Designing a minibinder against a Bacteroidales phosphohydrolase

The target was a phosphohydrolase from a Bacteroidales bacterium, or possibly one domain of it. The site spanned several helices and loops, mixing hydrophobic side chains with polar and charged ones.

Target sequence: MNDFVQRIIDSYYDDNPELKEILIRHSTSVRDMALSVAAHHPELHADTEILDNGSMLHDIGIVFCDAPGIGCHGTHRYILHGRLGAELLREEGYETYARIAERHTGTGITMQMIEQQHLPLPKKDFSPETIEEKIICYSDKFFSKTNLQHTKTAEEVRKSLAKFGEESVHRFDIWHEMFS

Starting binder: NILVENFKIDSPFMDSSEALAQMVAVFKRLESTEDVLEVLEIFIKQHPSFKEEAEQKARDFLSQ

This is the structural model for those sequences.
């Protein structure tokens, strides 16, 4: 783990060692898959430093959220964890990793989803755009924070994404074809 | 009820096993059986492959 990534995690998670362990284990699993994707698909020219650091930091915002079922004892709604992580990372000066954090939920939260479902988010498109953003978002779908040793199958991921509608499942299927 | 509404908005953005753990945590904050059953119904609509496990968690909670 990069030293600045460890310092950021320690700065916000030292008071909650149980959540810190969940964060690091989940994020490491995401990172290892993201780096494996890059290694197997050199034609994508993915930046492995961005994949490493971006994966380790993508969920940094969960510490601020109220989700006691997964050890989060903050005050914000869980849907905000990507945005709160991005705000933290921008304040730390890391725009690239902030973008990854705010675009990793589902297969991306579109402006249309926000409007149609009245989500408490800015009316903006939070879809992955760069290859690194897509690889990390893709890899994240395979790993739960509550079953840290289990890697989902693609079918399990597709079933989980169905709640977002057919477009989200289709985007995952495109990524699965590209990255598997 | 704000707790039910918050769960409805947040739960789709959690992995299904995370949402299951969160559902159980939310049950402990609710004051009525009606709200527990409403949260259960929301969970099942959003995470249908976990229906049987969620129903068992609700039965276990309500039997206490």
């Amino acid at each position: 783990m990069n030293d600045f990534v460890q310092r950021i995690i320690d700065s916000y998670y030292d008071d909650n060692p149980e959540l810190k362990e969940i964060l690091i284990r989940h994020s490491t699993s995401v990172r290892d898959m993201a780096l494996s994707v890059a290694a197997h698909h050199p034609e994508l020219h993915a930046d492995t430093e961005i994949l490493d650091n971006g994966s380790m930091l993508h969920d940094i915002g969960i510490v601020f959220c109220d989700a006691p079922g997964i050890g989060c004892h903050g005050t914000h709604r869980y849907i905000l964890h990507g945005r709160l992580g991005a705000e933290l990372l921008r304040e730390e000066g890391y725009e690239t990793y902030a973008r990854i954090a705010e675009r990793h939920t589902g297969t991306g939260i579109t402006m249309q989803m926000i409007e149609q479902q009245h989500l408490p988010l800015p009316k903006k498109d939070f879809s992955p755009e760069t290859i690194e953003e897509k690889i990390i978002c893709y890899s994240d779908k395979f790993f739960s924070k509550t079953n840290l040793q289990h890697t989902k199958t693609a079918e399990e991921v597709r079933k989980s994404l169905a709640k977002f509608g057919e477009e989200s499942v289709h985007r995952f299927d495109i990524w699965h074809e590209m990255f598997s | 009820n704000i707790l039910v509404e918050n769960f409805k908005i947040d739960s789709p953005f959690m992995d299904s096993s995370e949402a299951l753990a969160q559902m159980v945590a939310v049950f402990k904050r609710l004051e009525s059986t009606e709200d527990v059953l409403e949260v259960l119904e929301i969970f099942i609509k959003q995470h249908p492959s976990f229906k049987e496990e969620a129903e068992q968690k609700a039965r276990d909670f309500l039997s206490q």

All structures and binding effects here were computed, and none was measured. Each round made replacements in the incumbent, meaning the best design so far. Residues numbered up to 64 below belong to the binder, and all higher numbers belong to the target.

Round 1 combined p.Asp15Glu, p.Ser16Gly and p.Gln22Gly. The binder's loop residue Asp15 had hydrogen-bonded to target Ser144 and formed a salt bridge with Lys152. In helix 2, Ser16 had grazed Ser160, while Gln22 had touched Ala67 and bonded to the Gly69 backbone. Carrying these replacements, the binder was predicted to bind far worse than the incumbent. No reliable pose emerged. Two flexible glycines may have destabilized the helix.

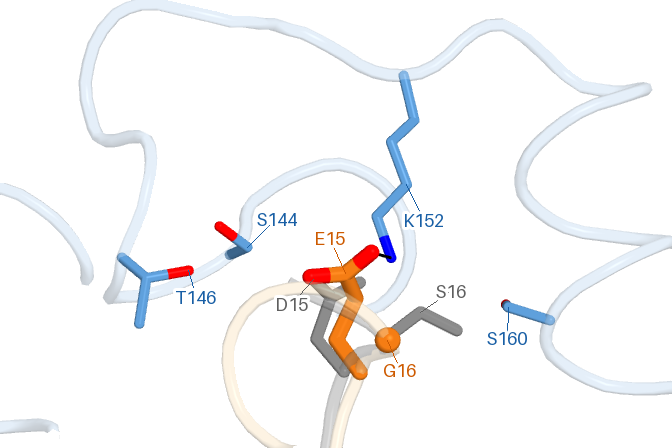
Binder p.Asp15Glu and p.Ser16Gly near target Ser144, Lys152 and Ser160, with old side chains gray, new ones orange and target residues blue. Dashes in these pictures mark polar contacts in a single prediction; the text counts only contacts that most of the models share.

Round 2 tried p.Asp10Tyr, p.Glu18Arg and p.Gln46Met. Asp10, in helix 1, had bonded to the target backbone at Tyr78 and Ile79. Glu18, in helix 2, had engaged both the backbone and the charge of Lys145, and Gln46, in helix 3, had brushed Lys163. The set was expected to weaken binding greatly. The binder could not be placed with confidence, perhaps partly because arginine brought positive charge toward a lysine.

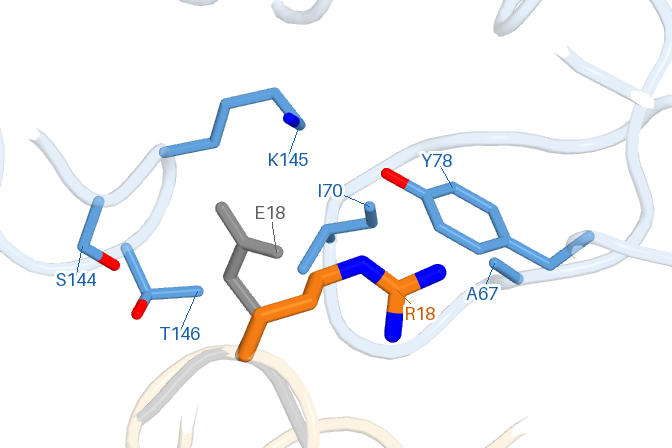
Binder p.Glu18Arg overlaid on the incumbent's pose, near target Ile70, Lys145 and Thr146.

Round 3 paired p.Ala21Ile with p.Gln46Asn. Ala21, in helix 2, had rested on target Gly69, and Gln46 had only just reached Lys163. Against the incumbent, the variant was modelled as a far weaker binder. Ile21 still met Gly69 and Asn46 leaned on Lys163, but Glu18 lost its salt bridge and His47 left Lys163. A branched side chain may have been too bulky for the close approach to Gly69.

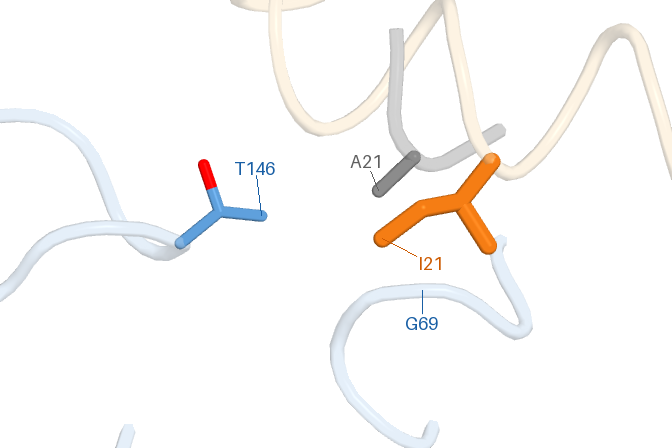
Binder p.Ala21Ile beside target Gly69 and Thr146.

Round 4 made p.Phe13Thr and p.Asp15Gln. Phe13, in helix 1, had nestled among target Ile79, Thr105, Ile109, Leu119 and Phe164, while Asp15 had held Ser144 and Lys152. For this variant, the predicted interface was far worse. The pose changed, and neither new residue kept a steady contact. Losing both a hydrophobic anchor and a charge pair probably left too little to hold the original arrangement.

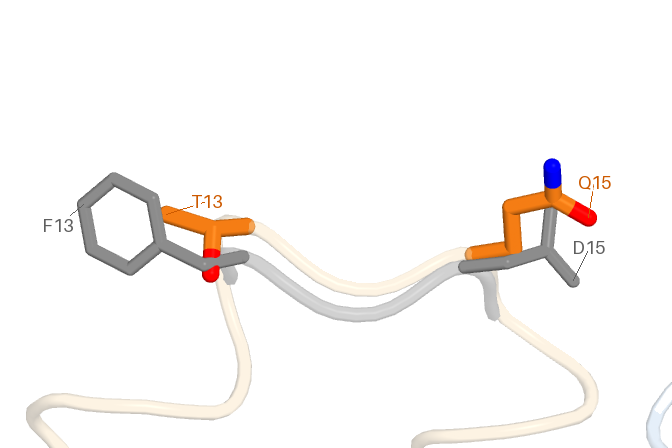
Binder p.Phe13Thr and p.Asp15Gln, with the incumbent overlaid on the variant's pose.

Round 5 introduced p.Asp10His, p.Phe13Leu and p.Ala21Leu. The old residues had, respectively, bonded to the target's Tyr78 and Ile79 backbone, filled the hydrophobic pocket and touched Gly69. With these replacements, the binder was predicted to bind far worse. There was no dependable pose to inspect, though less bulk in the pocket and more against Gly69 could both have hurt.

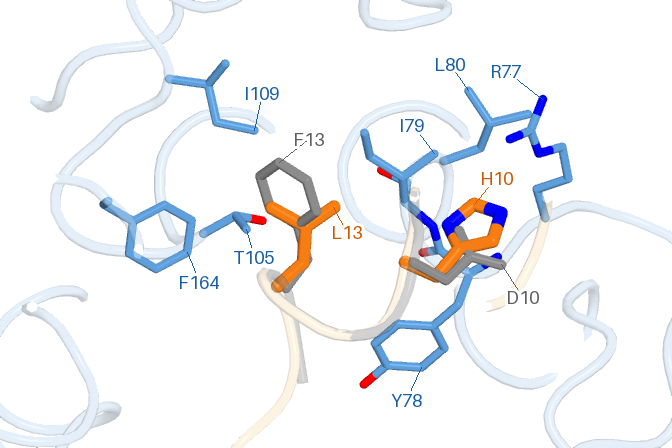
Binder p.Phe13Leu and p.Asp10His overlaid on the incumbent's pose, near target Tyr78, Ile79 and Phe164.

Round 6 tested p.Asn6Val and p.Ser17Pro. Asn6, in helix 1, had hydrogen-bonded to target Arg77. Ser17, early in helix 2, had bonded to Ser144 and Thr146, reaching the latter through its backbone too. The pair was expected to weaken binding sharply. The pose was uncertain, but proline lacks both a hydroxyl and a backbone NH, so it plausibly disrupted that network.

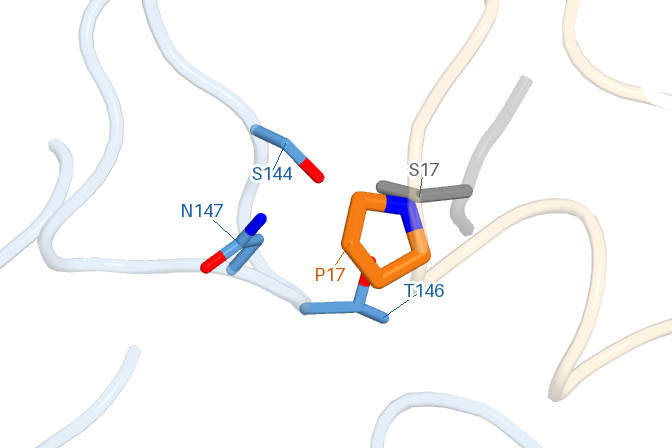
Binder p.Ser17Pro overlaid on the incumbent's pose, near target Ser144, Thr146 and Asn147.

Round 7 changed helix 2 with p.Ser16Leu, p.Ala21Thr and p.Ala25Met. Ser16 had skimmed target Ser160, and the alanines had lain against Gly69 and Pro68. Relative to the incumbent, computed binding was far weaker. The binder moved, putting Thr21 and Met25 on a patch around Ile174 and Glu177 and leaving Leu16 without a stable partner. The enlarged helix face may no longer have fitted its original site.

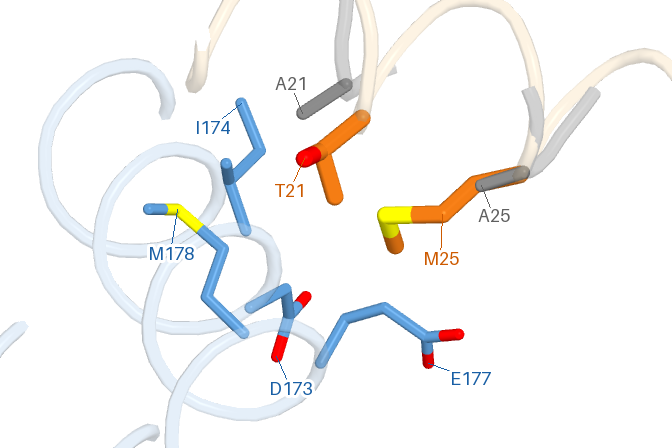
Binder p.Ala21Thr and p.Ala25Met near target Asp173, Ile174, Glu177 and Met178, with the incumbent overlaid on the variant's pose.

Round 8 brought p.Glu5Tyr, p.Phe13Leu and p.Gln22Arg. Glu5, in helix 1, had scarcely met target Arg77, Phe13 had occupied the pocket, and Gln22 had contacted Ala67 and Gly69. The variant's interface was predicted to bind far worse, and no trustworthy pose was found. Leucine may have underfilled the pocket, although it again came with other replacements.

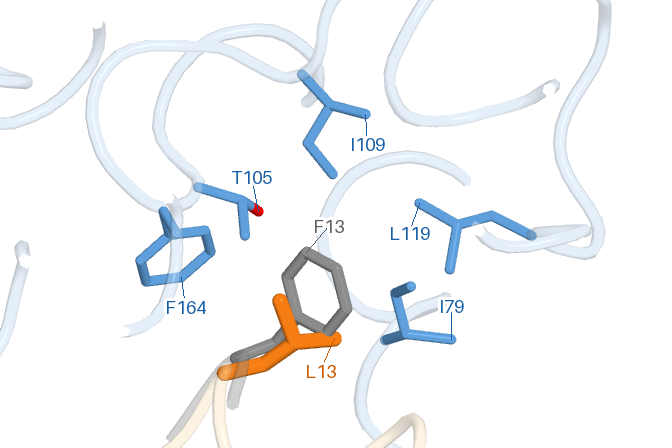
Binder p.Phe13Leu with target Ile79, Thr105, Ile109, Leu119 and Phe164.

Round 9 combined p.Ile9Phe, p.Ser16Ile and p.Ala25His. Ile9, in helix 1, had pressed against target Arg77 and Ile79, Ser16 had grazed Ser160, and Ala25 had sat on Pro68. Carrying all three, the binder was modelled to bind far worse. Each side chain grew, so crowding was plausible, but no reliable pose was available to confirm it.

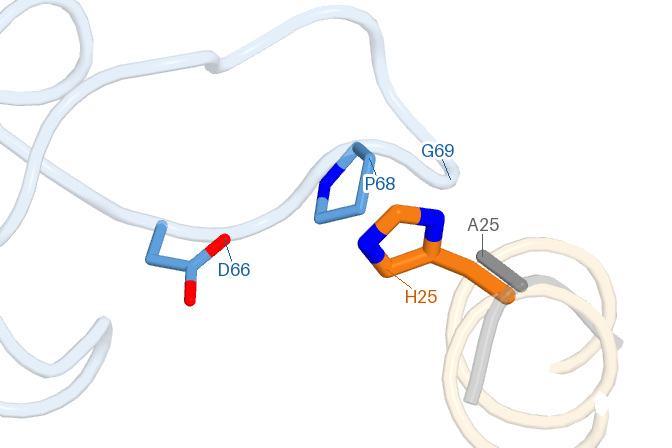
Binder p.Ala25His overlaid on the incumbent's pose, near target Asp66, Pro68 and Gly69.

Round 10 tried p.Asp15Asn, p.Glu18Lys and p.Arg29Pro. The old residues had formed salt bridges with target Lys152, Lys145 and Asp66, respectively. The replacements were expected to weaken binding severely. No convincing pose remained, probably reflecting some mix of lost charge pairing and a proline disturbing helix 2.

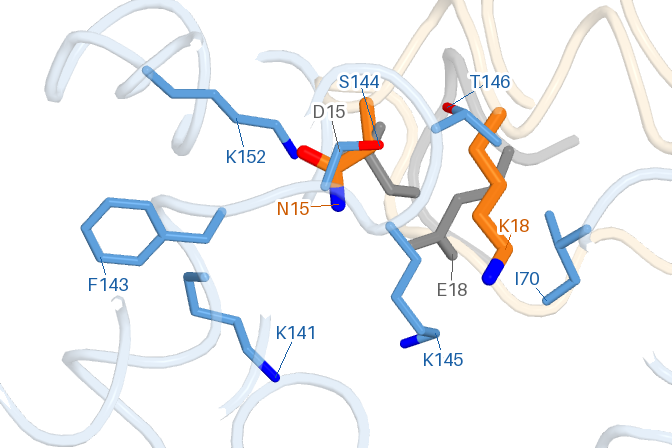
Binder p.Glu18Lys and p.Asp15Asn overlaid on the incumbent's pose, near target Ser144, Lys145 and Lys152.

Round 11 paired p.Pro12Leu with p.Ser17Asp. Pro12, in helix 1, had touched target Lys163 and bonded to it through its own backbone, while Ser17 had bonded to Ser144 and Thr146. Against the incumbent, the variant was predicted to bind tighter, and both replacements were carried forward. Leu12 reached Phe164 as well as Lys163. Asp17 kept serine's hydrogen bonds and added one to the Asn147 backbone. Elsewhere, Ile9 gained contact with Leu119, while Asp15 lost its bond to Ser144. Broader hydrophobic contact and a carboxylate suited to the target loop could each have helped.

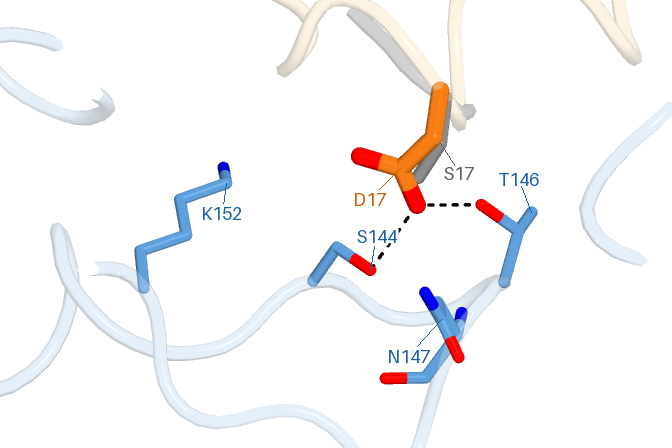
Binder p.Ser17Asp with target Ser144, Thr146, Asn147 and Lys152.

Round 12 made p.Ile9Ala, p.Ser11Val and p.Glu18Val. Ile9 had touched target Ile79 and Leu119, Ser11 had brushed Lys163, and Glu18 had lain against Ile70 while bonding to Lys145 and Thr146. For this variant, the computed interface was far worse. Ala9 and Val11 hardly reached the target, and Val18 met Ile70 and Thr146 without polar bonds. Asp10 gained a salt bridge to Arg77 but left Tyr78. Lost packing and a looser grip on the loop were likely causes.

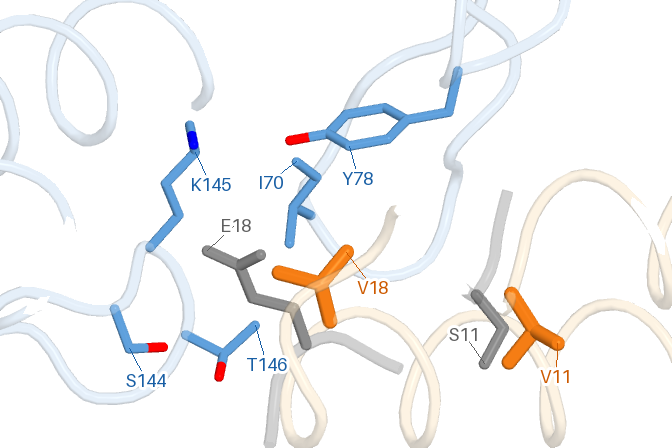
Binder p.Glu18Val and p.Ser11Val, with target Ile70, Lys145 and Thr146.

Round 13 tested p.Leu12Ile and p.Arg29Gly. Leu12 had contacted target Lys163 and Phe164, and Arg29 had paired with Asp66 while resting on Pro68. With both replacements, the binder was predicted to bind worse. Ile12 kept the same partners, whereas Gly29 had no lasting contact. That pointed toward the lost arginine, though its effect was not isolated.

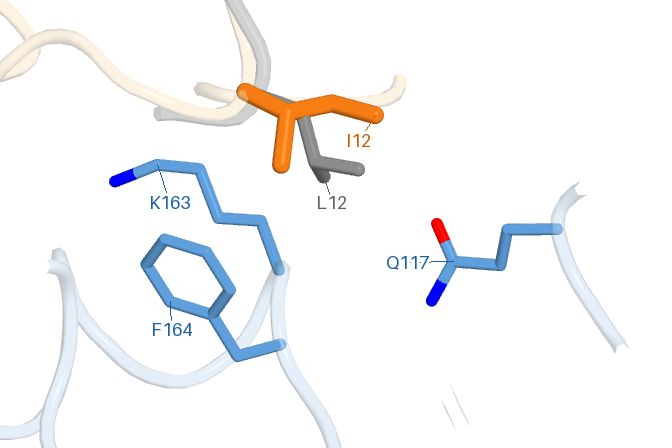
Binder p.Leu12Ile beside target Gln117, Lys163 and Phe164.

Round 14 introduced p.Asp10Ala, p.Leu12Phe and p.Asp15Glu. Asp10 had bonded to the target's Tyr78 and Ile79 backbone, Leu12 had met Lys163 and Phe164, and Asp15 had engaged Ser144 and Lys152. The set was expected to leave binding about the same, so the incumbent stayed. Ala10 lost the hydrogen bonds, but Phe12 added contact with Gln117, and Glu15 kept the salt bridge while bonding to Ser160. Gains may have offset losses. The tolerance of Glu15 also cast more suspicion on the glycines of round 1.

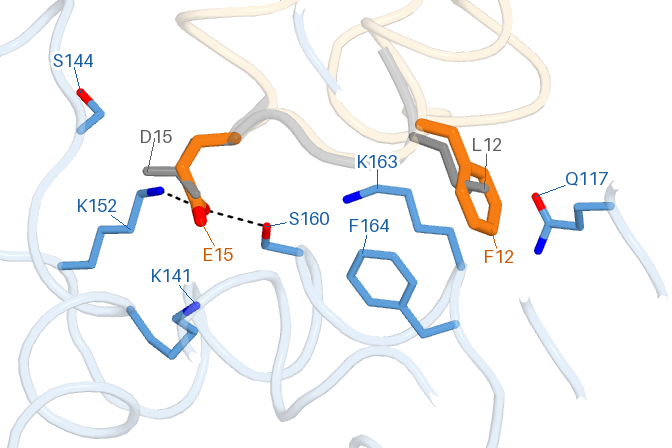
Binder p.Asp15Glu and p.Leu12Phe with target Gln117, Lys152, Ser160 and Phe164.

Round 15 brought p.Leu12Glu and p.Asp15Leu. Leu12 had lain against target Lys163 and Phe164, and Asp15 had paired with Lys152. Compared with the incumbent, predicted binding was far weaker. Glu12 made only glancing contacts, and Leu15 touched Lys141 and Ser160. Asp17 took over the Lys152 salt bridge but lost its bonds to Thr146. The binder's composition was unchanged, suggesting that placement of the acid and the hydrophobe mattered more than net charge.

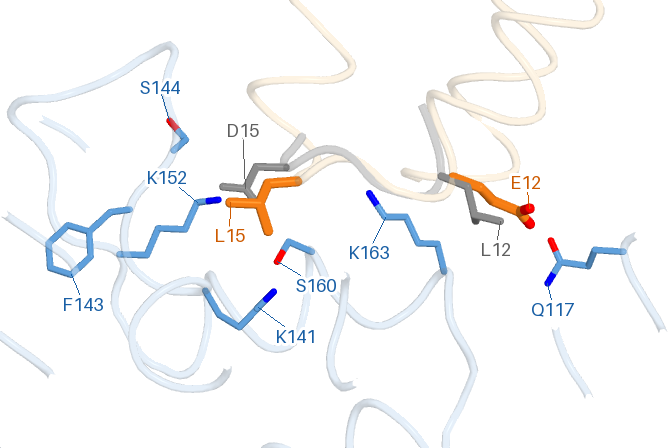
Binder p.Asp15Leu and p.Leu12Glu with target Lys141, Lys152, Ser160 and Lys163.

Round 16 combined p.Phe13Tyr, p.Ser16Asp and p.Glu18Asp. Phe13 had filled the target's pocket, Ser16 had skimmed Ser160, and Glu18 had bonded to Lys145 and Thr146. The variant's interface was predicted to bind better, and it became the incumbent. Tyr13 kept the pocket contacts, reached Met113 and hydrogen-bonded to Gln117, while Asp16 stayed peripheral. Asp18 gave up the Lys145 salt bridge but gained bonds to the backbone and side chain of Thr146, as Asp17 lost its side-chain bonds to Ser144 and Thr146. A hydroxyl at the pocket's polar edge and a shorter acid against the loop may both have contributed.

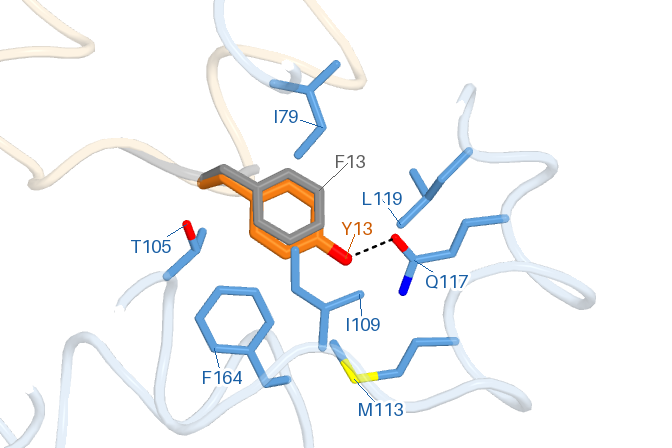
Binder p.Phe13Tyr with target Ile79, Ile109, Met113, Gln117 and Phe164.

Round 17 tried p.Asp17Thr and p.Asp18Leu. Asp17 had contacted target Thr146 and Asn147, and Asp18 had hydrogen-bonded to Lys145 and Thr146. Carrying this pair, the binder was predicted to bind far worse. Thr17 merely touched Thr146, and Leu18 lay against Gly69, Ile70, Tyr78 and Thr146, with neither making hydrogen bonds. Ile9 also left Ile79, and Asp10 shifted from Tyr78 to Arg77. Hydrophobic contact apparently could not substitute for the polar network.

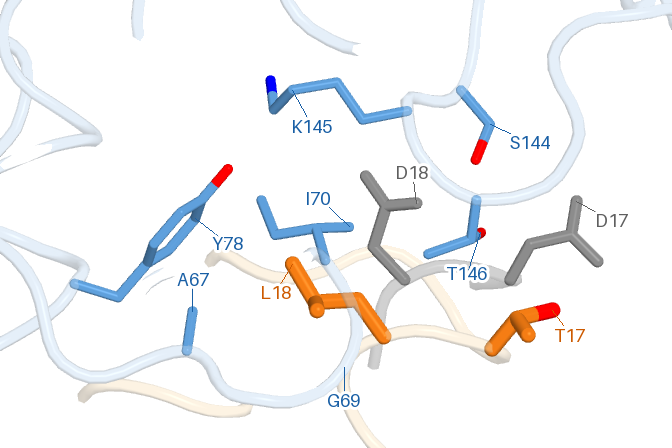
Binder p.Asp18Leu and p.Asp17Thr with target Ile70, Tyr78, Lys145 and Thr146.

The best design overall came from round 16 and carried p.Pro12Leu, p.Phe13Tyr, p.Ser16Asp, p.Ser17Asp and p.Glu18Asp. It was predicted to bind far better than the start, with a confidently modelled interface.

Final binder: NILVENFKIDSLYMDDDDALAQMVAVFKRLESTEDVLEVLEIFIKQHPSFKEEAEQKARDFLSQ

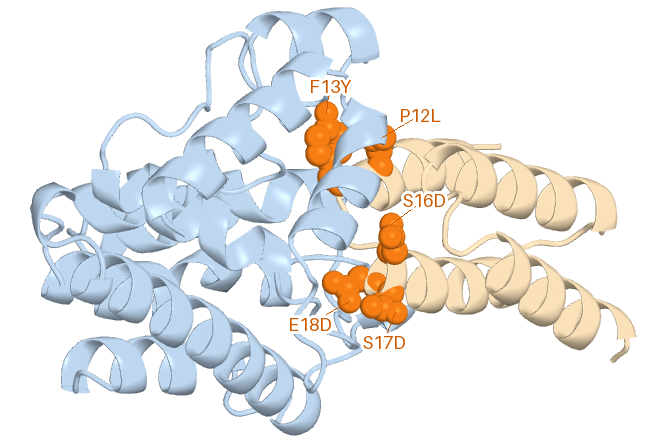
The final complex, with the target pale blue, the binder pale orange and side chains that differ from the start as orange spheres.

Because replacements always came in groups, the preferences at single positions remained inferences. The predictions favored an aromatic anchor at binder position 13, with tyrosine filling the target's Ile79, Ile109, Leu119 and Phe164 pocket while bonding to Gln117, flanked by sizeable hydrophobic residues at 9 and 12. They favored an acid at 15 for target Lys152, and aspartates at 17 and 18 against the Ser144 to Asn147 loop, where hydrogen bonding seemed to matter more than the Lys145 salt bridge. Along target Asp66 to Gly69, they favored keeping the binder's small Ala21 and Ala25, polar Gln22 and positive Arg29. Binder Asp10 bonded to the target backbone, though alanine was tolerated there alongside other replacements.

The predictions argued against smaller side chains at binder position 13, an acid at 12, uncharged residues at 15, basic or hydrophobic residues at 18, extra bulk at 21 and 25, and new glycines or prolines in helix 2.